# Nanobody replacements against a DUF6891 domain-containing protein

Target, a DUF6891 domain-containing protein: MTKDHTTMTTPTTNTTPRSTPRMTPDEVRDAIRAAFRNLRGRGYFCRMNFTCCSTCAWYEVPEGRAGKVVFYHRQDAQHLAEDGCCMLGWSGDGQEICEALREAGLKVEWNGSSDTRIQVASH

Starting nanobody, numbered sequentially rather than by an antibody scheme: EVQLVESGGGLVQPGGSLRLSCAASGGTSSDYDTGWFRQAPGKEREFVAAIDWSGGTTAYADSVKGRFTISADNSKNTAYLQMNSLKPEDTAVYYCAKPRNNGSLDWGQGTLVTVSS

This is the structural model for those sequences.
Amino acid sequence: MTKDHTTMTTPTTNTTPRSTPRMTPDEVRDAIRAAFRNLRGRGYFCRMNFTCCSTCAWYEVPEGRAGKVVFYHRQDAQHLAEDGCCMLGWSGDGQEICEALREAGLKVEWNGSSDTRIQVASH
Amino acid sequence: EVQLVESGGGLVQPGGSLRLSCAASGGTSSDYDTGWFRQAPGKEREFVAAIDWSGGTTAYADSVKGRFTISADNSKNTAYLQMNSLKPEDTAVYYCAKPRNNGSLDWGQGTLVTVSS
């Protein structure tokens, strides 16, 4: 087996994580849109650019819908554009939400706690 | 669960100023989002101002824009609402709120602001 070529050709010298293909921020946003369409079909209240911040967002969720929610607000959208990752506010089944996000092609980070938001980004 | 304590309310003349504080304690979130809402007698609770401290973004209701300023001191877990050029229609109980990480808002008990001659 000739494994030396992998070591000699790795981009260890010229880039931090650029050797990994990545979605643009617009492609991440489009993947979020697809996941949200899927989750709406499962009864979730899903919104993109939903108000300015988490406080306003939760205040504006319709009464009776707060049990199954996924959104990002405008500040989160700005972080996506600048840093390539987006935090999602949510309620309901965190595993179900993460599965829908992964099915749309997103890298998903979540510690499993209902007390924390879910992060999505490009692989 | 986060506990929120408002302070700084009181009676003030029209044109005066007040500074409200919202001190947060407890909880497990590092999220610093804080909002101020108010409820006048016989009216529904309404949004006043909010700050998303992680990015420094602020938002204001049209009725207070240019007169009220929201700010936060992360080292003290405290948000402030500086209220200038107060009008009688600003009379209300003012509530601060913080989002729980995956759900509803935690609310303070409220502080009364009365703007009257």

All structures and binding outcomes here are computed predictions, and none has been measured.

## Trial 1: Asp33Pro, Gly55Arg, Arg100Asn

Problem: What happens when the binder takes Asp33Pro, Gly55Arg and Arg100Asn in its loops CDR1, CDR2 and CDR3, respectively?

Solution: It is predicted to bind more weakly, so the starting design remains the parent sequence. Asp33 originally hydrogen-bonds to the backbone of target Ser54, while the other replaced residues make little contact. The variant has no reliable pose. Proline cannot supply that bond, although any of the replacements could be responsible.

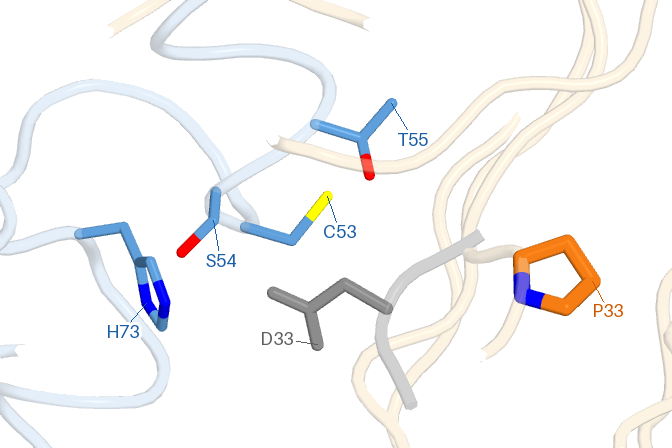
Asp33Pro overlaid on the parent pose, with the old side chain gray, the new one orange, and target residues including Ser54 and Thr55 blue. These views use one predicted model apiece and draw its polar contacts as dashes; some don't hold up in repeat predictions, and the text doesn't count them.

## Trial 2: Gly103Lys

Problem: How does Gly103Lys, which adds a long, positively charged side chain to CDR3, fare?

Solution: It is predicted to be tolerated, with no clear gain, and is not kept. Like glycine, the lysine only grazes target Trp58.

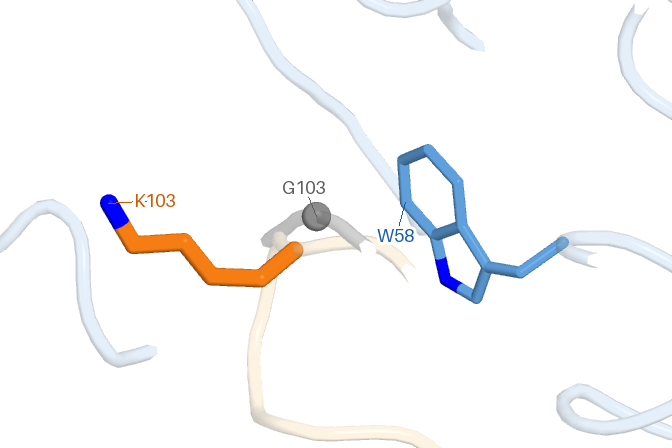
Gly103Lys beside target Trp58.

## Trial 3: Asp33Leu

Problem: What does Asp33Leu do in CDR1?

Solution: This replacement is expected to hurt and is dropped. Leucine's hydrocarbon side chain cannot reproduce the hydrogen bond to the backbone of target Ser54, and the binder's placement becomes uncertain. Losing that bond plausibly explains both the leucine and proline results.

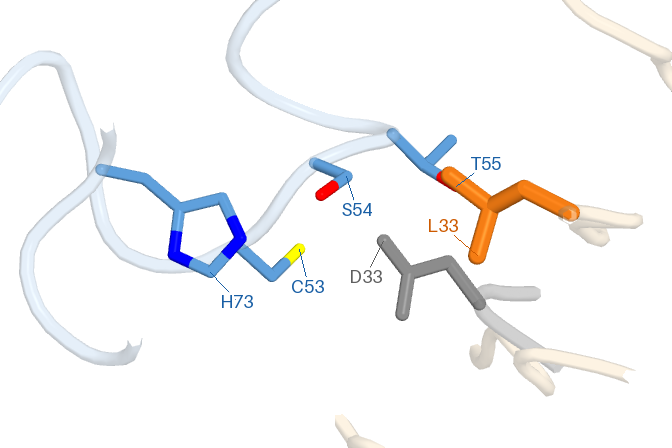
Asp33Leu near target Cys53, Ser54, Thr55 and His73.

## Trial 4: Asn102Tyr, Gly103His, Leu105Val

Problem: How do Asn102Tyr, Gly103His and Leu105Val act together in CDR3?

Solution: The predicted effect is negative, and the parent sequence stands. Its Leu105 rests against target Trp58 and Tyr59, whereas Asn102 and Gly103 only skim the surface. The shorter valine may not reach those rings, but the variant lacks a dependable pose and the cause is not isolated.

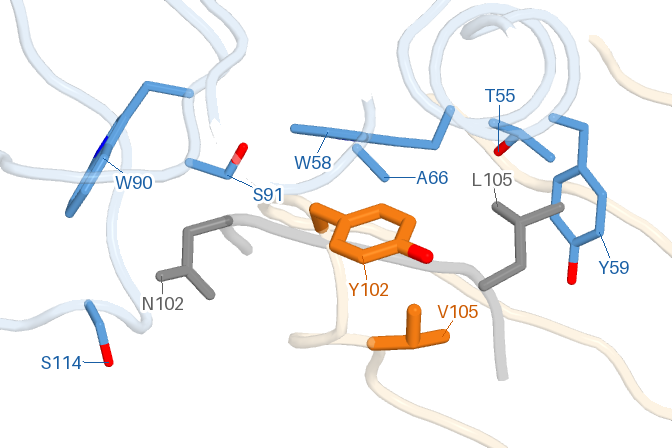
Asn102Tyr and Leu105Val with target Trp58, Tyr59 and Ser91.

## Trial 5: Asp31Thr, Pro99Ser, Leu105Phe

Problem: What follows from Asp31Thr in CDR1 with Pro99Ser and Leu105Phe in CDR3?

Solution: The variant is predicted to bind far more tightly and becomes the parent sequence. Phe105 keeps leucine's contacts with target Trp58 and Tyr59 and also reaches Thr55. Ser99 touches target Thr55 and Trp58 more lightly than proline does, and Thr31 brings a faint contact with target Asp115.

Elsewhere, binder Ala50 now meets target Thr55, binder Ala59 meets target Cys53, and the backbone of binder Thr58 hydrogen-bonds to target Gln75. A phenyl ring should suit aromatic neighbours, but no single replacement can take the credit.

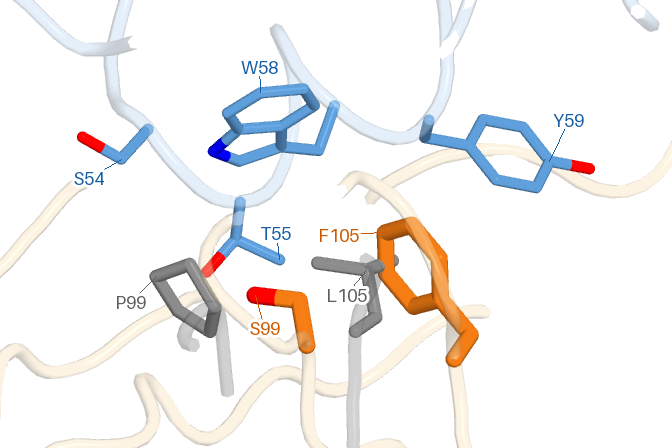
Leu105Phe and Pro99Ser with target Thr55, Trp58 and Tyr59.

## Trial 6: Gly103Asn

Problem: How does CDR3 respond to Gly103Asn?

Solution: The replacement is predicted to be severely damaging and is discarded. Gly103 only brushes target Trp58 and Ala66, so its contacts do not explain why the variant has no settled pose. Nor is size an obvious cause, since the earlier parent tolerates lysine here.

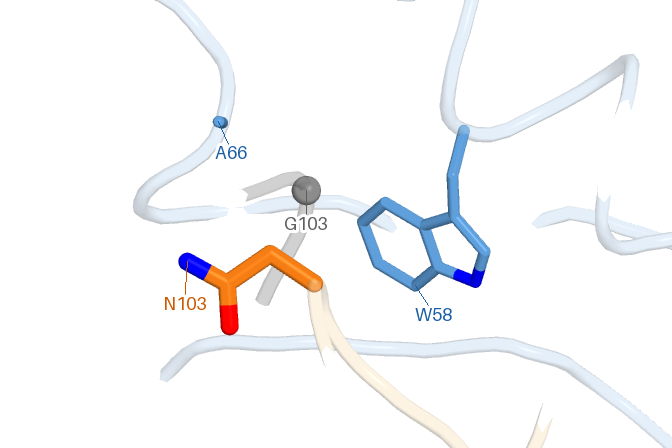
Gly103Asn near target Trp58 and Ala66.

## Trial 7: Asn102Thr

Problem: Does Asn102Thr, an exchange of small polar side chains in CDR3, matter?

Solution: Predicted binding is essentially unchanged, and Asn102 stays. Both residues lightly touch target Trp58, Ala66 and Ser91, and threonine adds only a glancing contact with target Ser114.

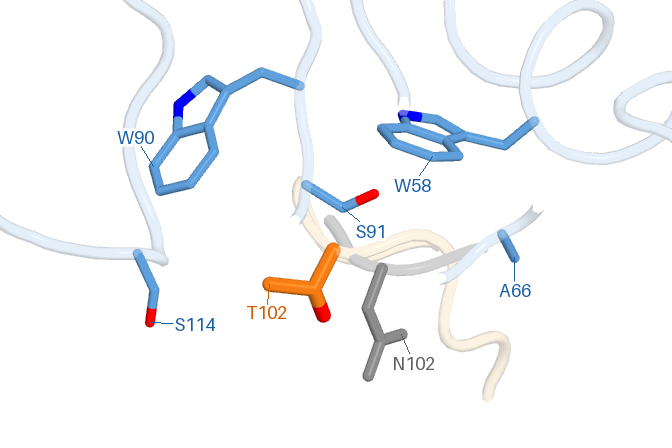
Asn102Thr with target Trp58, Ala66, Ser91 and Ser114.

## Trial 8: Ala50Tyr

Problem: What is the effect of Ala50Tyr in CDR2?

Solution: The variant is expected to be a much weaker binder, so alanine stays. Its methyl group sits against target Thr55, and with tyrosine the binder cannot be placed reliably. There is probably too little room for a ring.

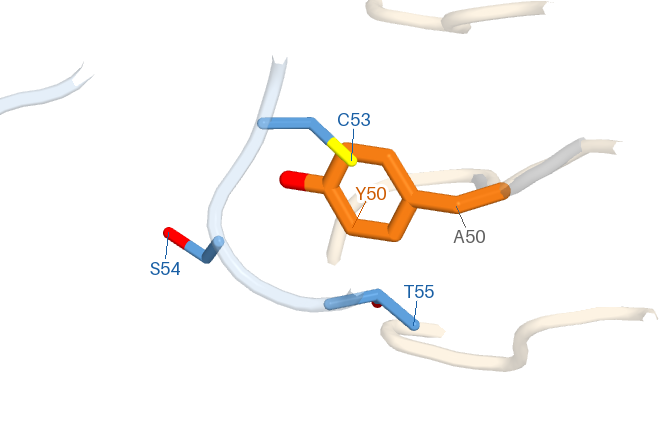
Ala50Tyr overlaid on the parent pose beside target Cys53, Ser54 and Thr55.

## Trial 9: Asn101Ser, Gly103Ile, Phe105Val

Problem: What comes of combining Asn101Ser, Gly103Ile and Phe105Val in CDR3?

Solution: The predicted effect is strongly negative, and none is kept. Asn101 and Gly103 make only light contacts, but Phe105 lies against target Thr55, Trp58 and Tyr59. Removing its ring may be why no convincing pose emerges, though replacing Gly103 alone can also hurt.

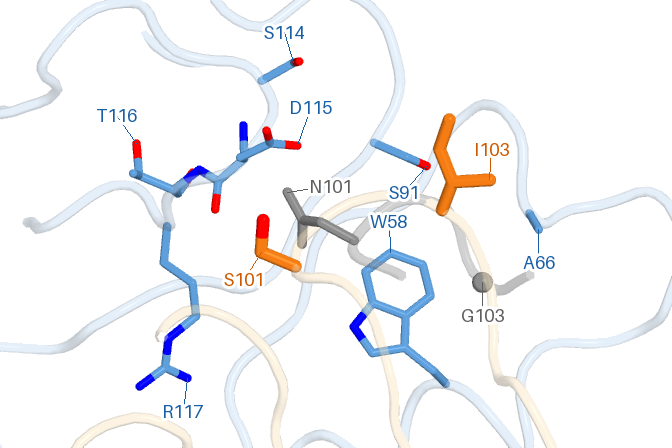
Asn101Ser and Gly103Ile with target Trp58, Ala66 and Asp115.

## Trial 10: Asn101Tyr, Asn102Lys, Gly103Tyr

Problem: How does the binder fare with Asn101Tyr, Asn102Lys and Gly103Tyr in CDR3?

Solution: It is predicted to bind far more weakly, leaving the parent sequence in place. The original residues skim target Trp58 and nearby loops, while the variant's pose is unresolved. The added bulk may crowd CDR3, but individual effects cannot be separated.

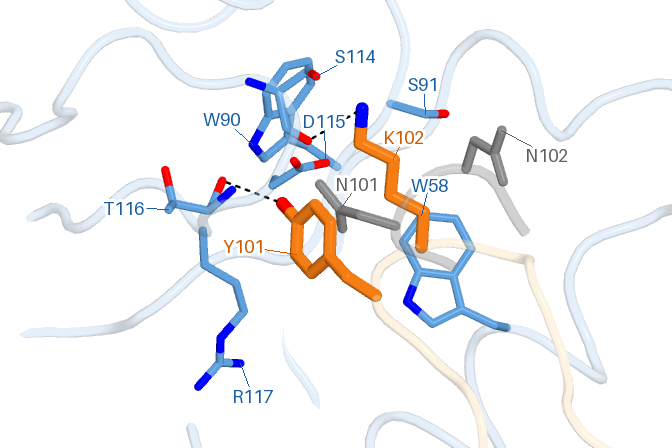
Asn101Tyr and Asn102Lys with target Trp58, Ser91 and Asp115.

## Trial 11: Asn101Pro, Gly103Lys

Problem: What do Asn101Pro and Gly103Lys do together in CDR3?

Solution: The pair is predicted to be advantageous and joins the parent sequence. Light contacts become close ones: Pro101 rests on target Trp58, while Lys103 lies along target Trp58, Val61 and Ala66 and hydrogen-bonds to the backbone of target Tyr59 and Val61.

Lysine offers both a hydrocarbon stem for packing and an amino tip for backbone carbonyls. Since it gives no gain in trial 2, it may depend on proline shaping the loop or on the replacements from trial 5.

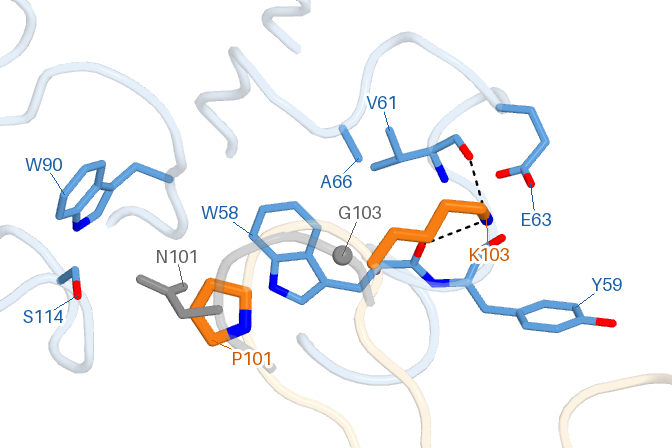
Asn101Pro and Gly103Lys with target Trp58, Tyr59, Val61 and Ala66.

## Trial 12: Pro101Glu

Problem: What happens when Pro101Glu puts an acidic residue into CDR3?

Solution: It is expected to hurt greatly, so proline remains. The ring that meets target Trp58 is removed, and no trustworthy pose results. Glutamate may loosen the loop or be repelled by target Asp115.

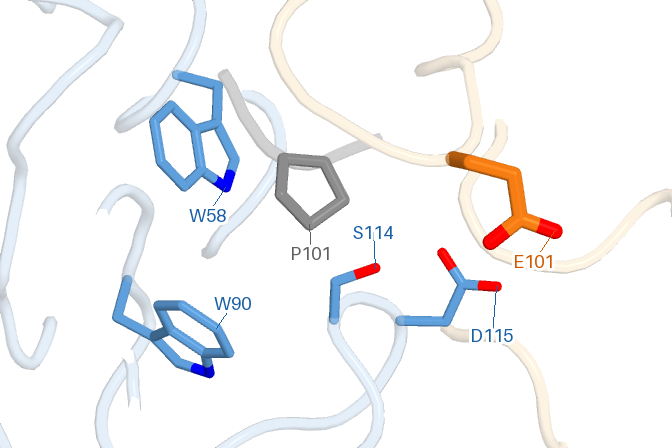
Pro101Glu overlaid on the parent pose near target Trp58 and Asp115.

## Trial 13: Lys103Phe

Problem: How does the CDR3 replacement Lys103Phe turn out?

Solution: A much weaker binder is expected, and lysine is retained. Phenylalanine's side chain cannot donate lysine's hydrogen bonds to the backbone of target Tyr59 and Val61, and the complex becomes uncertain. Hydrophobic surface alone seems insufficient here.

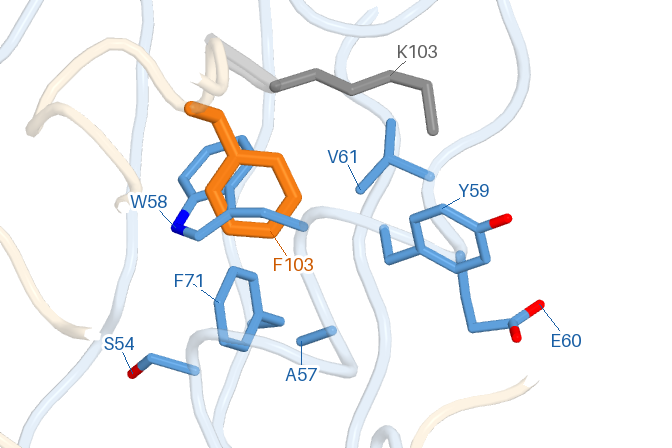
Lys103Phe overlaid on the parent pose near target Trp58, Tyr59 and Val61.

## Trial 14: Pro101Tyr

Problem: What does Pro101Tyr do in CDR3?

Solution: It is predicted to be highly damaging and is not adopted. Proline fits against target Trp58, whereas tyrosine yields no clear binding arrangement. With glutamate also disfavored, compactness or loop shape probably matters more here than charge.

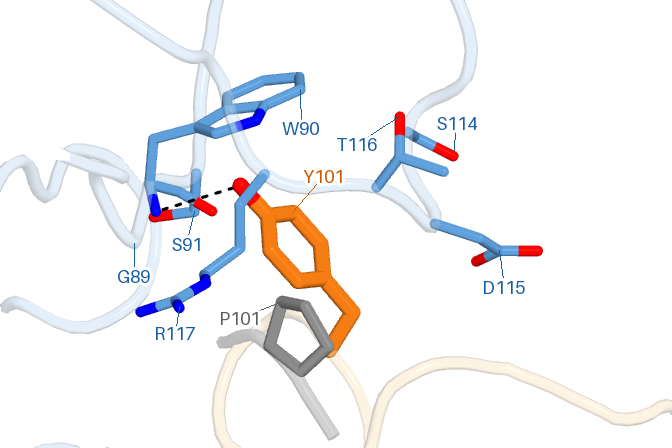
Pro101Tyr near target Trp90, Ser114 and Asp115.

## Trial 15: Arg100Leu, Pro101Phe, Asn102Trp

Problem: What if Arg100Leu, Pro101Phe and Asn102Trp make CDR3 more hydrophobic?

Solution: The variant is predicted to bind much more weakly and is set aside. Arg100 and Asn102 scarcely meet the target, while Pro101 leans on target Trp58. Losing proline could by itself explain the uncertain pose, judging from the single replacements there.

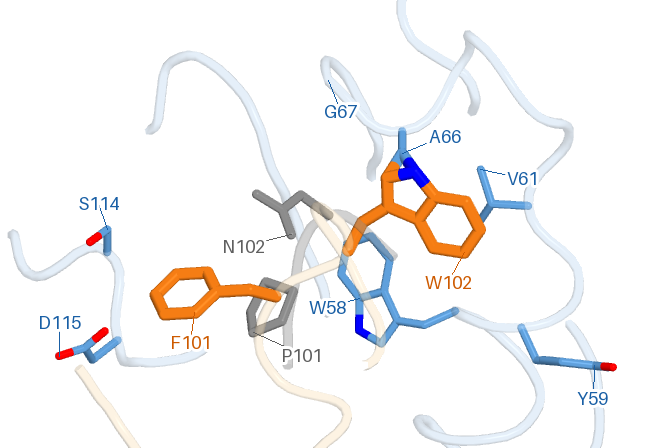
Asn102Trp and Pro101Phe with target Trp58, Val61 and Ala66.

## Trial 16: Arg100Glu, Asn102Leu, Phe105Ile

Problem: How do Arg100Glu, Asn102Leu and Phe105Ile combine in CDR3?

Solution: Their predicted effect is sharply negative, so the parent sequence is unchanged. Of the replaced residues, only Phe105 makes close contact, with target Trp58 and Tyr59. Branched isoleucine may fit those rings poorly, but the pose is unreliable and the other replacements, including a charge reversal, could contribute.

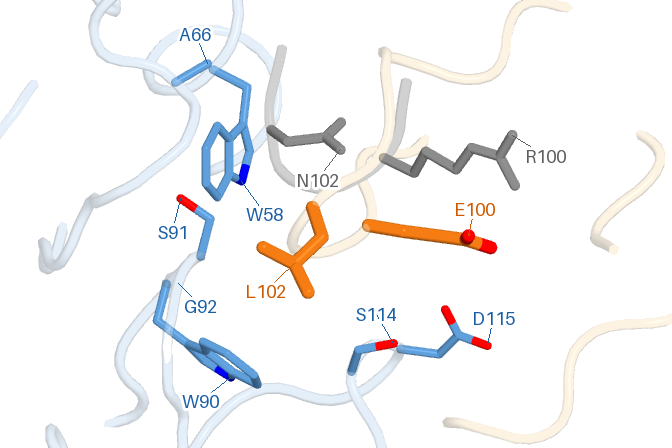
Asn102Leu and Arg100Glu with target Trp58, Ser91 and Asp115.

## Trial 17: Asn102Lys

Problem: What does Asn102Lys do on its own in CDR3?

Solution: It is expected to help and is carried forward. Where asparagine grazes target Trp58, Ala66 and Ser91, lysine settles against Ser91, perhaps through its longer reach. The backbone of binder Arg45 also regains the starting design's hydrogen bond to target Tyr59. The same replacement appears in trial 10, so a poor combination need not rule out its parts.

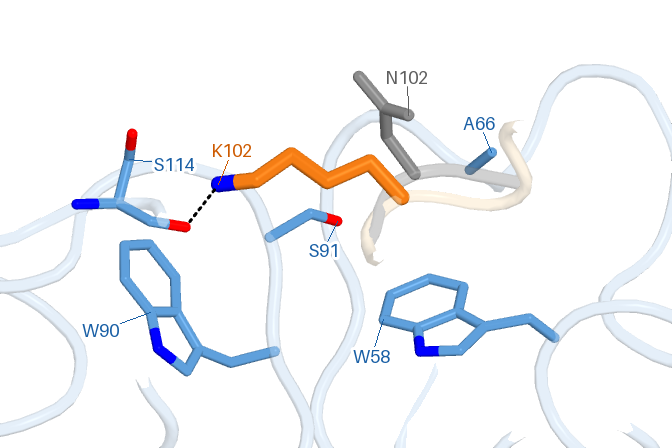
Asn102Lys with target Trp58, Ala66 and Ser91.

## The resulting design

The best design overall carries Asp31Thr, Pro99Ser, Asn101Pro, Asn102Lys, Gly103Lys and Leu105Phe. Its interface is modelled with confidence, and it is predicted to bind far more tightly than the starting nanobody.

Final sequence: EVQLVESGGGLVQPGGSLRLSCAASGGTSSTYDTGWFRQAPGKEREFVAAIDWSGGTTAYADSVKGRFTISADNSKNTAYLQMNSLKPEDTAVYYCAKSRPKKSFDWGQGTLVTVSS

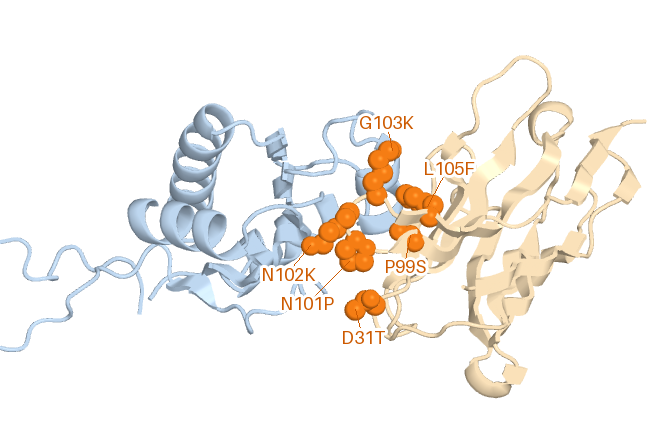
The final complex, with the target pale blue, the binder pale orange and side chains that differ from the start as orange spheres.

## What this target wants from a binder

The predictions favor covering the target helix that bears Thr55, Cys56, Trp58 and Tyr59 with aromatic side chains: the binder's framework Phe37, Phe47 and Trp107, and CDR3 Phe105. Small binder residues fit alongside, with Ala50 and Ser99 against target Thr55, and Ala59 against target Cys52 and Cys53. The backbones of binder Arg45 and Thr58 add hydrogen bonds.

In CDR3, they favor compact proline at 101, lysine at 102 to reach target Ser91, and lysine at 103 to combine packing with hydrogen bonds to the backbone of target Trp58, Tyr59 and Val61.

They disfavor tyrosine at binder position 50, glutamate or tyrosine at 101, asparagine or phenylalanine at 103, and, in the starting design, leucine in place of Asp33. Valine and isoleucine at 105 also look unfavorable, though they appear only in combinations.